# Substitutions in a minibinder against a HicB-like antitoxin domain

The binder covers a surface where the target's strands and loops lie beside a helix rich in acidic residues. The target is a Christensenella protein containing a HicB-like antitoxin domain, and the 90-residue minibinder meets it with two helices and their connecting loop. Every structure and outcome here is computed rather than measured.

Target sequence: MCKYSYPAVFKKEHTLYIGHFPDLDCPIAFGHSFEDAYEMAEEELLLLLYDREAGHKSIPHPTPAGKIAEEQGNIVLVIMIDTQTVSGP

Starting binder: NRVIRRIYRVIKIADEVIKDPGYSPESKQEILSYINYVLSILLERLLSRLDKNKNKKKILEILMKQAPKYDYIEKYKRLKKKLEKIIAEQ

Structure prediction before any mutation:
């Protein structure tokens, strides 16, 4: 179990914030506020990486945030998670 | 369950996007395609866990109540049919 950091890209469509991770096919996050979308992205990232560790699957290397092209209106930031924080029942 | 809560949140967002005329047709299609993709992954993950969890019936009944709203989501339709079969076997 490890600490991970991946850049996430958020955009706003009408009233919905949509976030994704360029290095990962999923998760994709949604929220009616930036904070909601961020929290969903954080949880989805945590779940994905926990499952990959448990299944002994490869984990893609993160792209440095500075290399991600910023389009106007998009927010690029790094989300950090620690798979040790996953709680079971 | 975190996966169950996420599924409901994604379904709720899909319903809101479908109903809101403030989204352009292009935005609706793009967002719903993202939602369909995410939902298919989450539902497959949930089904994998249901085979190991004895609370299958309750979870399936909750998912079945939501399914009619999204009949056009092809992957969800296939998953819905599998869930109905599991329920019928109980």
């Amino acid at each position: 179990m490890c600490k991970y950091s991946y850049p996430a890209v958020f955009k706003k469509e009408h009233t919905l914030y949509i976030g994704h991770f360029p290095d990962l096919d999923c998760p994709i996050a949604f929220g009616h506020s930036f904070e909601d979308a961020y929290e969903m992205a954080e949880e989805e990232l945590l779940l994905l990486l926990y499952d990959r560790e448990a299944g002994h699957k490869s984990i893609p290397h993160p792209t440095p945030a500075g290399k991600i092209a910023e389009e106007q209106g998009n927010i690029v930031l790094v989300i950090m998670i620690d798979t040790q924080t996953v709680s079971g029942p | 369950n975190r996966v169950i809560r996420r599924i409901y949140r994604v379904i709720k967002i899909a319903d809101e996007v479908i109903k809101d005329p403030g989204y352009s047709p292009e935005s609706k299609q793009e967002i719903l395609s993202y939602i369909n993709y995410v939902l298919s992954i989450l539902l497959e993950r949930l089904l994998s866990r249901l085979d190991k969890n004895k609370n299958k019936k309750k979870i399936l009944e909750i998912l079945m109540k939501q399914a009619p709203k999204y009949d056009y989501i092809e992957k969800y339709k296939r998953l819905k049919k599998k869930l109905e079969k599991i329920i019928a076997e109980q």

Each step modifies the parent, the best design so far. Residues belong to the binder unless marked as the target's.

## Step 1: aspartate 20 to glutamate, tyrosine 23 to valine, glutamate 30 to lysine, tyrosine 34 to phenylalanine

In the loop, Asp20 hydrogen-bonds to target His14, and Tyr23 rests against target Glu13, His14 and Leu16. On the second helix, Glu30 pairs with target Lys11, and Tyr34 covers target Ile28 and Phe30. With these substitutions, the binder is predicted to bind worse. No reliable pose emerges, though valine may be too small to replace the loop's ring.

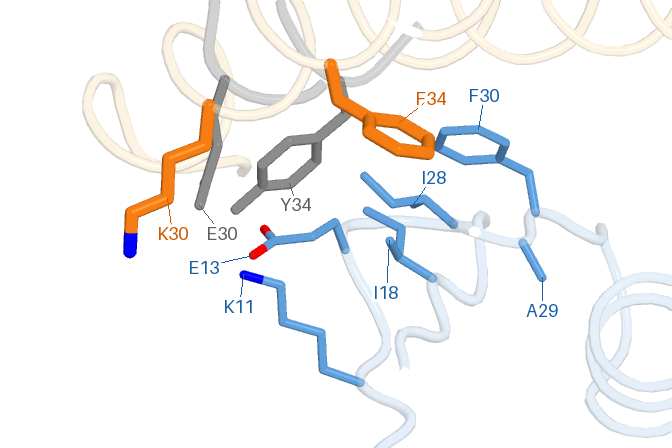
Tyrosine 34 to phenylalanine and glutamate 30 to lysine on the parent's pose, with old side chains gray, new ones orange, and target residues, including Lys11 and Phe30, blue. Here and below, any dashes link polar atoms that lie close in one sampled model; the discussion ignores those that don't recur across predictions.

## Step 2: valine 17 to phenylalanine, glutamate 30 to isoleucine, arginine 49 to asparagine

Val17 grazes target Leu16, while Glu30 and Arg49 form salt bridges with target Lys11 and Asp51, respectively. The changes seem to hurt predicted binding. The binder's placement is uncertain, but neither neutral replacement could keep its salt bridge.

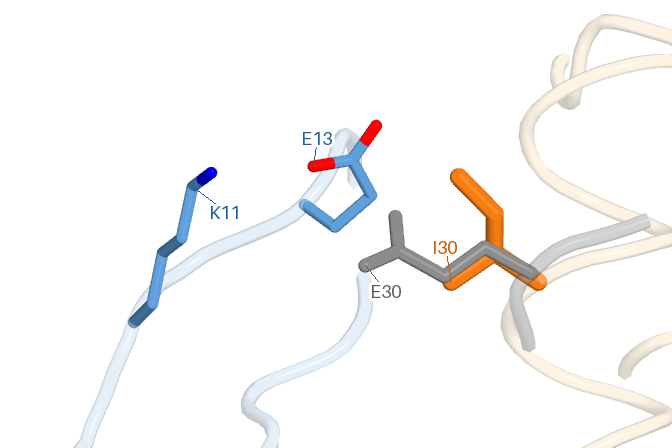
Glutamate 30 to isoleucine beside target Lys11 and Glu13.

## Step 3: arginine 9 to phenylalanine, glycine 22 to histidine, serine 27 to tyrosine, arginine 45 to phenylalanine

Arg9 and Gly22 make only glancing contact. Ser27 hydrogen-bonds to target Glu13, and Arg45 meets target Leu47 and Asp51. The variant is expected to lose affinity relative to the parent. Four new rings may be hard to accommodate, although there is no dependable structure to check.

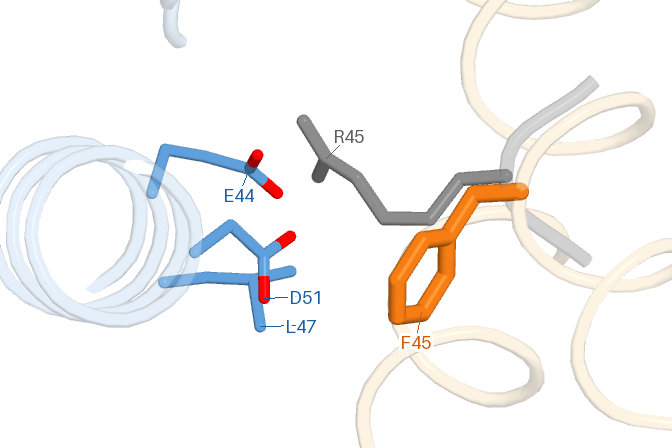
Arginine 45 to phenylalanine on the parent's pose, near target Glu44, Leu47 and Asp51.

## Step 4: arginine 6 to tryptophan, isoleucine 13 to leucine, tyrosine 23 to serine

On the first helix, Arg6 pairs with target Glu43 and Glu44, and Ile13 sits against target Leu16 and Phe30. Tyr23 lies by target His14. So altered, the binder is modelled as binding worse. Its pose is unresolved, and losing the ring at 23 is one possible cause.

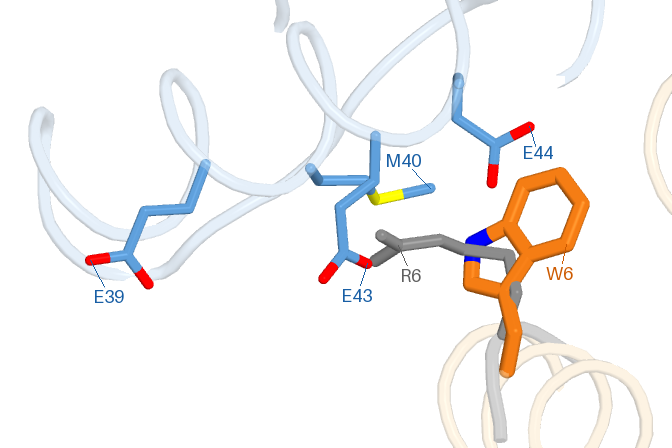
Arginine 6 to tryptophan on the parent's pose, near target Met40, Glu43 and Glu44.

## Step 5: arginine 6 to glutamine, arginine 9 to tyrosine, tyrosine 23 to arginine, valine 38 to tyrosine

Both arginines face the target's acidic helix, Tyr23 lies by target His14, and Val38 touches target Ile28. This set appears to weaken computed binding. No clear pose results, but tyrosine could crowd the space that valine occupies.

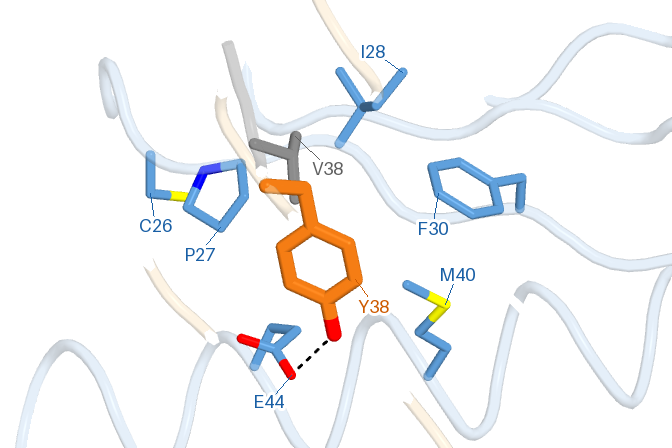
Valine 38 to tyrosine among target Pro27, Ile28 and Phe30.

## Step 6: arginine 2 to glutamine, glutamate 16 to aspartate, isoleucine 31 to threonine, tyrosine 37 to phenylalanine

Glu16 hydrogen-bonds to target His32, and Ile31 contacts target Glu13, Leu16 and Ile18. Arg2 has no steady partner, and Tyr37 only brushes the target. Predicted affinity falls below the parent's. The complex is uncertain, though polar threonine may suit the largely hydrophobic surroundings of position 31 poorly.

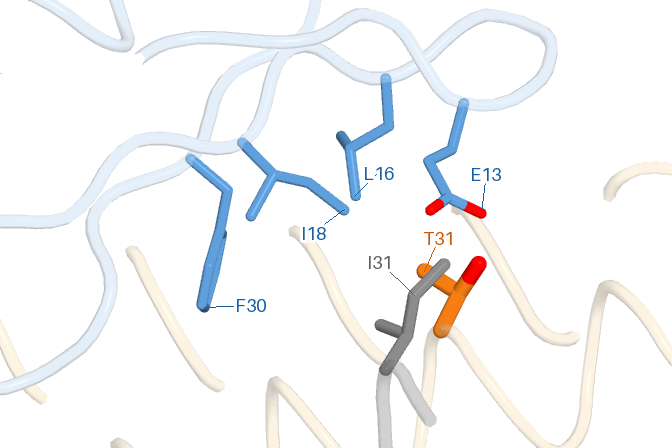
Isoleucine 31 to threonine near target Glu13, Leu16 and Ile18.

## Step 7: arginine 6 to leucine, glycine 22 to valine, tyrosine 23 to phenylalanine, tyrosine 34 to leucine

The parent is still the starting design. Arg6 pairs with target Glu43 and Glu44, Gly22 and Tyr23 lie by target His14, and Tyr34 covers target Ile28 and Phe30. With these substitutions, the binder is predicted to bind better, and it becomes the parent.

Leu6 leans on target Glu43, Val22 on target His14, Phe23 on target His14 and Leu16, and Leu34 on target Phe30. Tyr37 now reaches target Ile28. Improved nonpolar packing may outweigh the polar contacts lost at positions 6, 20, 27 and 30, though no single substitution can be credited.

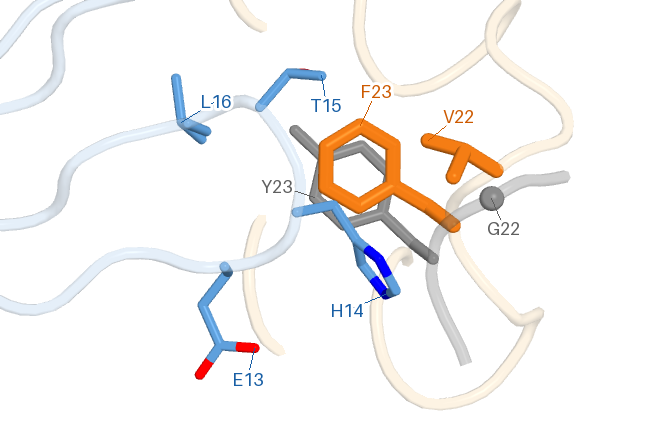
Tyrosine 23 to phenylalanine and glycine 22 to valine beside target His14 and Leu16.

## Step 8: arginine 2 to tyrosine, arginine 5 to alanine, aspartate 20 to leucine, isoleucine 35 to threonine

In this parent, Arg2 and Arg5 both pair with target Glu43, Asp20 skims target Thr15, and Ile35 touches target Phe30. The changes seem to hurt predicted binding severely. No trustworthy pose remains, perhaps because two salt bridges and a hydrophobic side chain go at once.

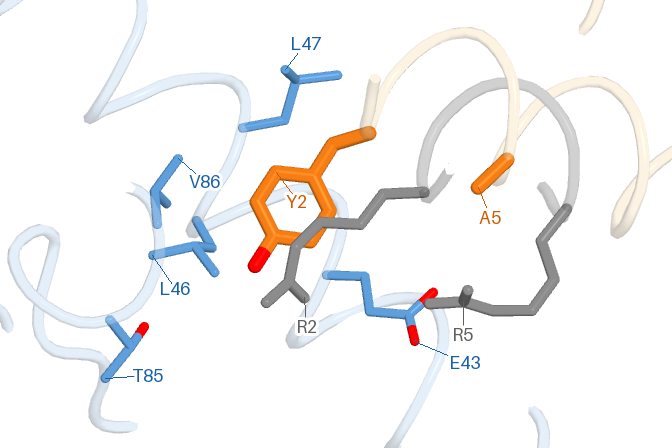
Arginine 2 to tyrosine and arginine 5 to alanine near target Glu43 and Leu47.

## Step 9: isoleucine 13 to valine, glutamate 16 to glutamine, isoleucine 31 to phenylalanine

Ile13 spans target Leu16 and Phe30, Glu16 bonds to target His32, and Ile31 touches target Leu16. A loss of affinity is expected. Gln16 keeps the hydrogen bond and Phe31 gains neighbours, but Val13 loses target Leu16 and Tyr37 loses target Ile28. The larger ring may make its contacts at the expense of packing elsewhere.

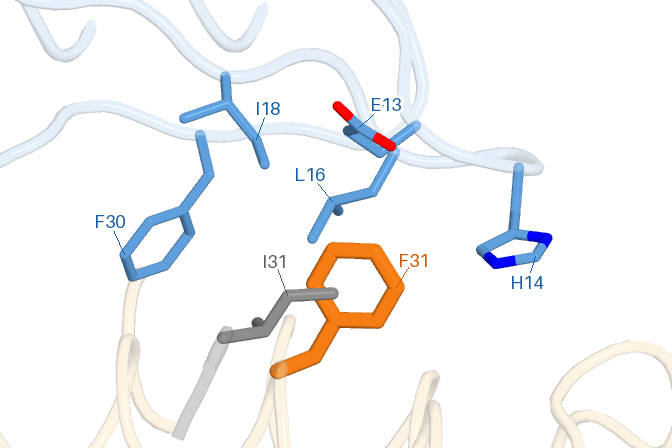
Isoleucine 31 to phenylalanine among target Glu13, His14, Leu16 and Ile18.

## Step 10: isoleucine 13 to leucine, isoleucine 35 to arginine, valine 38 to isoleucine

All three original side chains press against target Phe30. With them replaced, the binder is modelled as binding far worse. It cannot be placed reliably, and a charge inside this hydrophobic cluster is a likely cause.

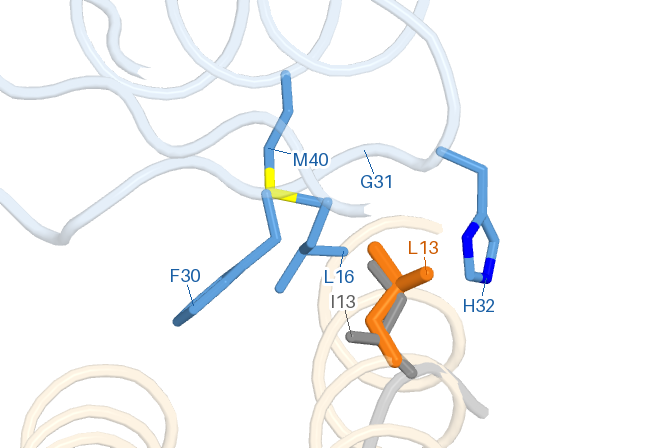
Isoleucine 13 to leucine near target Leu16 and Phe30.

## Step 11: valine 10 to isoleucine, valine 38 to threonine, arginine 45 to methionine

Val10 just reaches target Met40, Val38 touches target Ile28 and Phe30, and Arg45 lies on target Leu47 while pairing with target Asp51. These substitutions seem to help predicted binding and are carried forward.

Ile10 now rests on target Met40, and Met45 on target Pro27 and Leu48. Thr38 keeps valine's contacts, adds target Pro27 and hydrogen-bonds to the backbone of target Ile28. Threonine has nearly valine's shape, so it can plausibly add a bond without crowding, but all three changes may contribute.

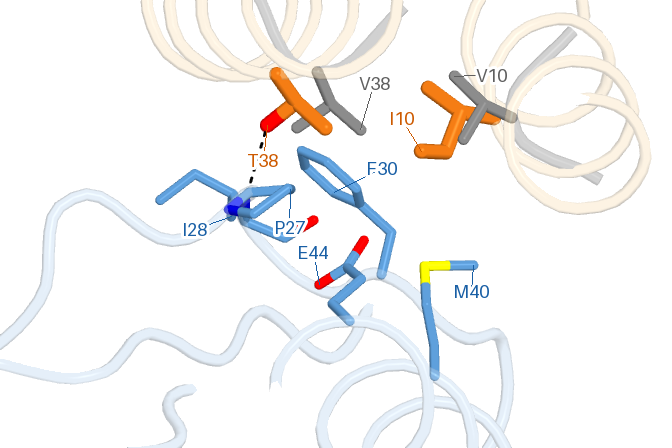
Valine 38 to threonine and valine 10 to isoleucine near target Ile28, Phe30 and Met40.

## Step 12: valine 3 to leucine, glutamate 16 to aspartate, isoleucine 41 to serine

Val3 grazes target Leu47, Glu16 bonds to target His32, and Ile41 covers target Pro27. Computed affinity drops relative to the parent. Each replacement keeps its partner, so the contacts offer little explanation, although serine presumably buries less of the proline ring.

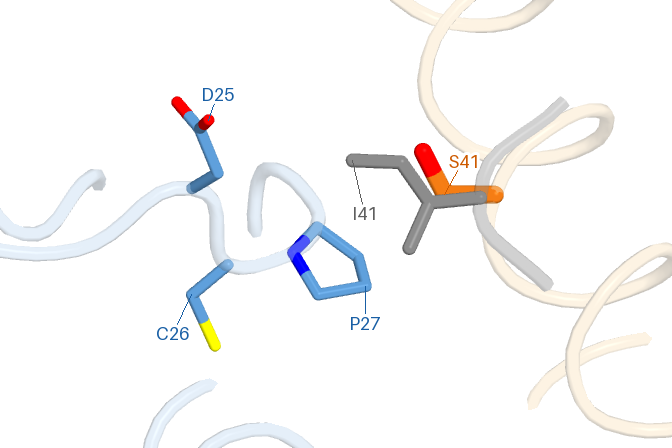
Isoleucine 41 to serine beside target Asp25, Cys26 and Pro27.

## Step 13: arginine 2 to glutamine, isoleucine 10 to leucine, leucine 34 to phenylalanine

Arg2 pairs with target Glu43, Ile10 touches target Met40, and Leu34 sits against target Ile18 and Phe30. With these changes, the binder is predicted to bind worse. Leu10 adds target Phe30, but Gln2 cannot form the salt bridge. Phe34 takes up target Ile28 while Tyr37 and Thr38 lose their packing there, suggesting that the ring displaces its neighbours.

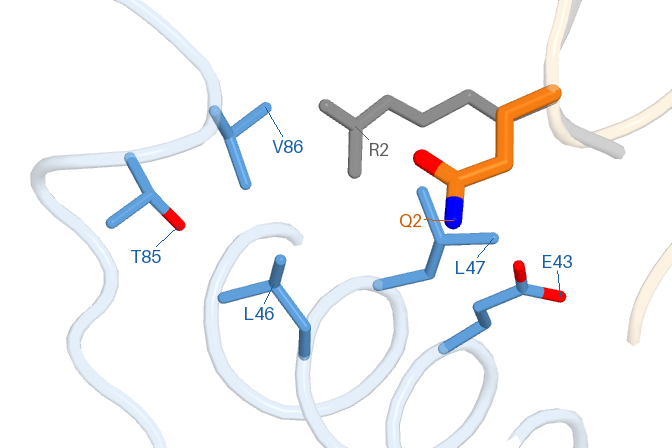
Arginine 2 to glutamine near target Glu43 and Leu47.

## Step 14: arginine 2 to tryptophan, serine 27 to asparagine, glutamate 30 to aspartate, leucine 34 to tryptophan

Arg2 pairs with target Glu43, Ser27 has no regular partner, Glu30 sits near the like-charged target Glu13, and Leu34 touches target Ile18 and Phe30. The set appears to impair modelled binding. Both tryptophans find packing, and Asn27 hydrogen-bonds to target Glu13 and His14. These gains may not repay the lost salt bridge at 2 or the extra bulk at 34.

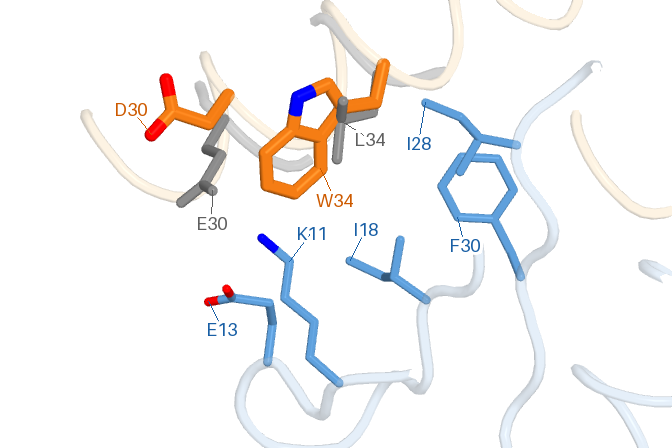
Leucine 34 to tryptophan and glutamate 30 to aspartate near target Lys11, Ile18 and Phe30.

## Step 15: valine 3 to methionine, arginine 9 to alanine, tyrosine 37 to lysine

Val3 skims target Leu47, Arg9 pairs with target Glu39 and touches target Met40, and Tyr37 covers target Ile28. The variant is expected to lose affinity. Met3 settles on target Leu47, while Ala9 and Lys37 hardly reach the target. Uncovering target Ile28 is a plausible cost.

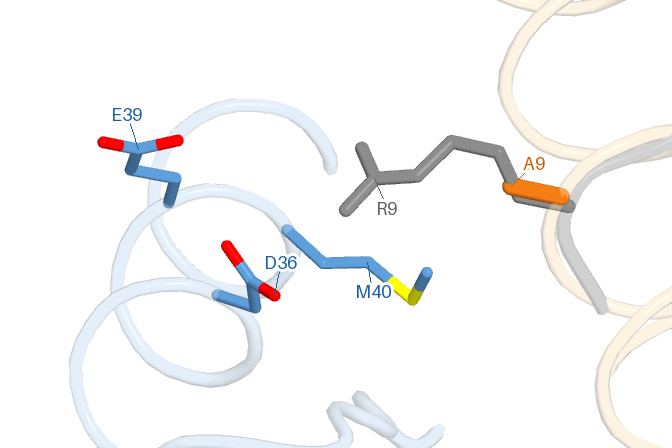
Arginine 9 to alanine opposite target Asp36, Glu39 and Met40.

## Step 16: glutamate 16 to proline, valine 22 to alanine, leucine 34 to valine

Glu16 bonds to target His32, Val22 touches target His14, and Leu34 meets target Ile18 and Phe30. With these substitutions, the binder is predicted to bind much worse. Ala22 keeps its contact, and Val34 trades target Ile18 for target Ile28. Pro16 loses the hydrogen bond and, lacking a backbone amide hydrogen, may also distort the first helix.

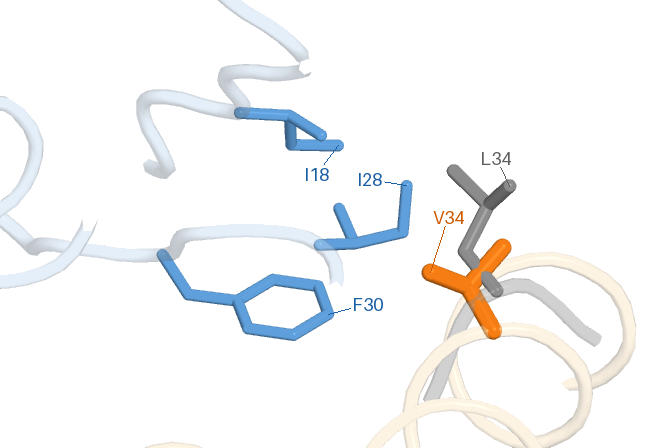
Leucine 34 to valine among target Ile18, Ile28 and Phe30.

## Step 17: valine 3 to leucine, glutamate 16 to lysine, isoleucine 35 to threonine

Val3 brushes target Leu47, Glu16 bonds to target His32, and Ile35 lies against target Phe30. The changes seem to hurt computed binding. Leu3 remains marginal, Lys16 touches the histidine without bonding, and Thr35 brings a polar group to the phenylalanine. Either of the last two could explain the loss.

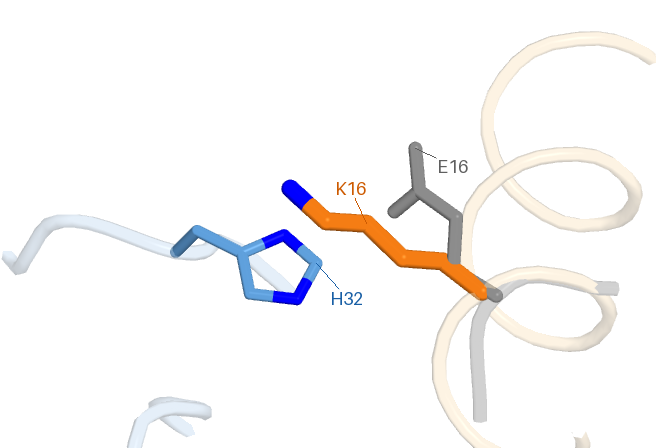
Glutamate 16 to lysine beside target His32.

## Step 18: arginine 9 to alanine, glutamate 16 to aspartate, arginine 49 to tyrosine

Arg9 pairs with target Glu39, Glu16 bonds to target His32, and Arg49 has no steady partner. The binder is predicted to gain affinity over the parent, and all three substitutions are kept.

Asp16 both bonds to and rests against target His32, and Tyr49 reaches target Pro89. Ala9 gives up the salt bridge, while Ile10 gains target Phe30, as it also does in step 15. Ala9 and Asp16 each appear in losing variants too, so the benefit may come from the tyrosine or from the combination.

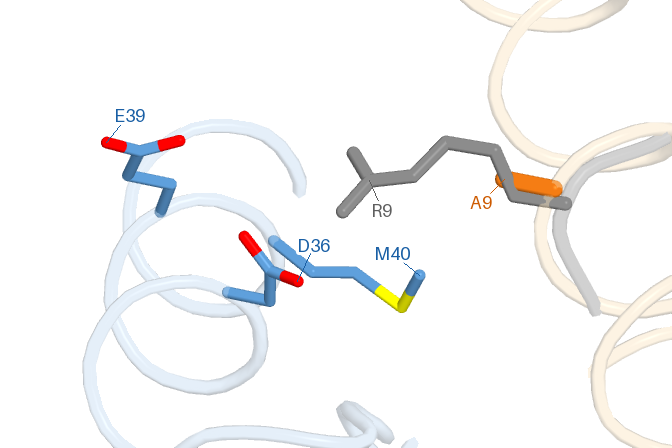
Arginine 9 to alanine near target Asp36, Glu39 and Met40.

## Step 19: leucine 6 to phenylalanine, phenylalanine 23 to tyrosine, isoleucine 41 to arginine, leucine 42 to phenylalanine

Leu6 lies along target Glu43 and Glu44, Phe23 touches target His14 and Leu16, and Ile41 and Leu42 cover target Pro27. So changed, the binder is modelled as binding far worse. Tyr23 bonds to the backbone of target Glu13 but leaves target Leu16, and Arg41 pairs with target Asp25. Phe6 and Phe42 reach target Met40 and Glu44, respectively. Crowding is possible, but the contacts do not explain so large a loss.

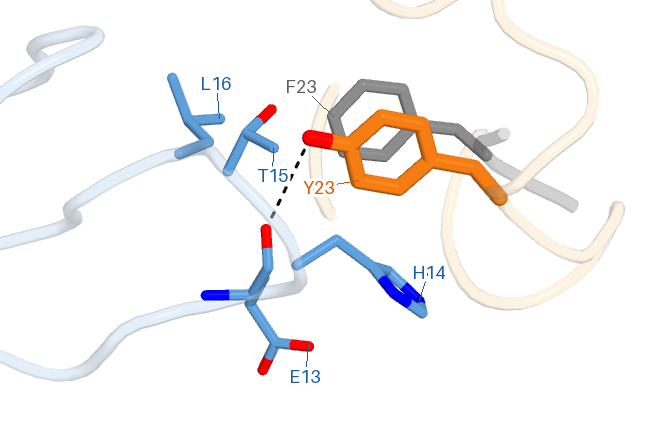
Phenylalanine 23 to tyrosine beside target Glu13, His14 and Leu16.

## The resulting design

The best design comes from step 18 and includes the substitutions of steps 7 and 11. It is predicted to bind far better than the starting design, with a confidently modelled interface.

Final binder: NRVIRLIYAIIKIADDVIKDPVFSPESKQEILSLINYTLSILLEMLLSYLDKNKNKKKILEILMKQAPKYDYIEKYKRLKKKLEKIIAEQ

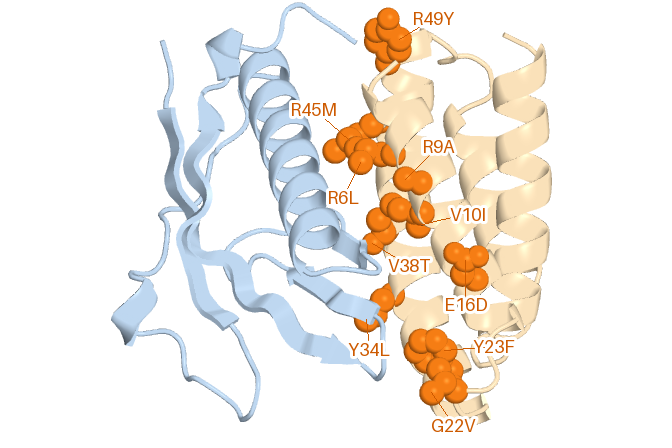
The whole final complex, with the target pale blue, the binder pale orange, and side chains that differ from the start as orange spheres.

## What this target wants from a binder

The predictions favor an aliphatic core, with Ile10, Ile13, Leu34 and Ile35 around target Phe30, and Ile31 on target Leu16. Beside it, a small hydroxyl-bearing side chain at 38 bonds to the backbone of target Ile28, whose side chain is covered by Tyr37. The nonpolar Ile41, Leu42 and Met45 gather around target Pro27.

At the edges, the models prefer Val22 and Phe23 against target His14, an acidic side chain at 16 for target His32, Arg2 and Leu6 at target Glu43, and Tyr49 on target Pro89.

Because substitutions always come in groups, each preference is an inference. The predictions disfavor sets with polar or charged residues at 35 or 41, aromatic rings at 6, 34 or 38, proline or lysine at 16, loss of the ring at 23 or 37, or loss of Arg2. Added contacts alone do not ensure better predicted binding, and new polar bonds seem most useful where the hydrophobic packing stays intact.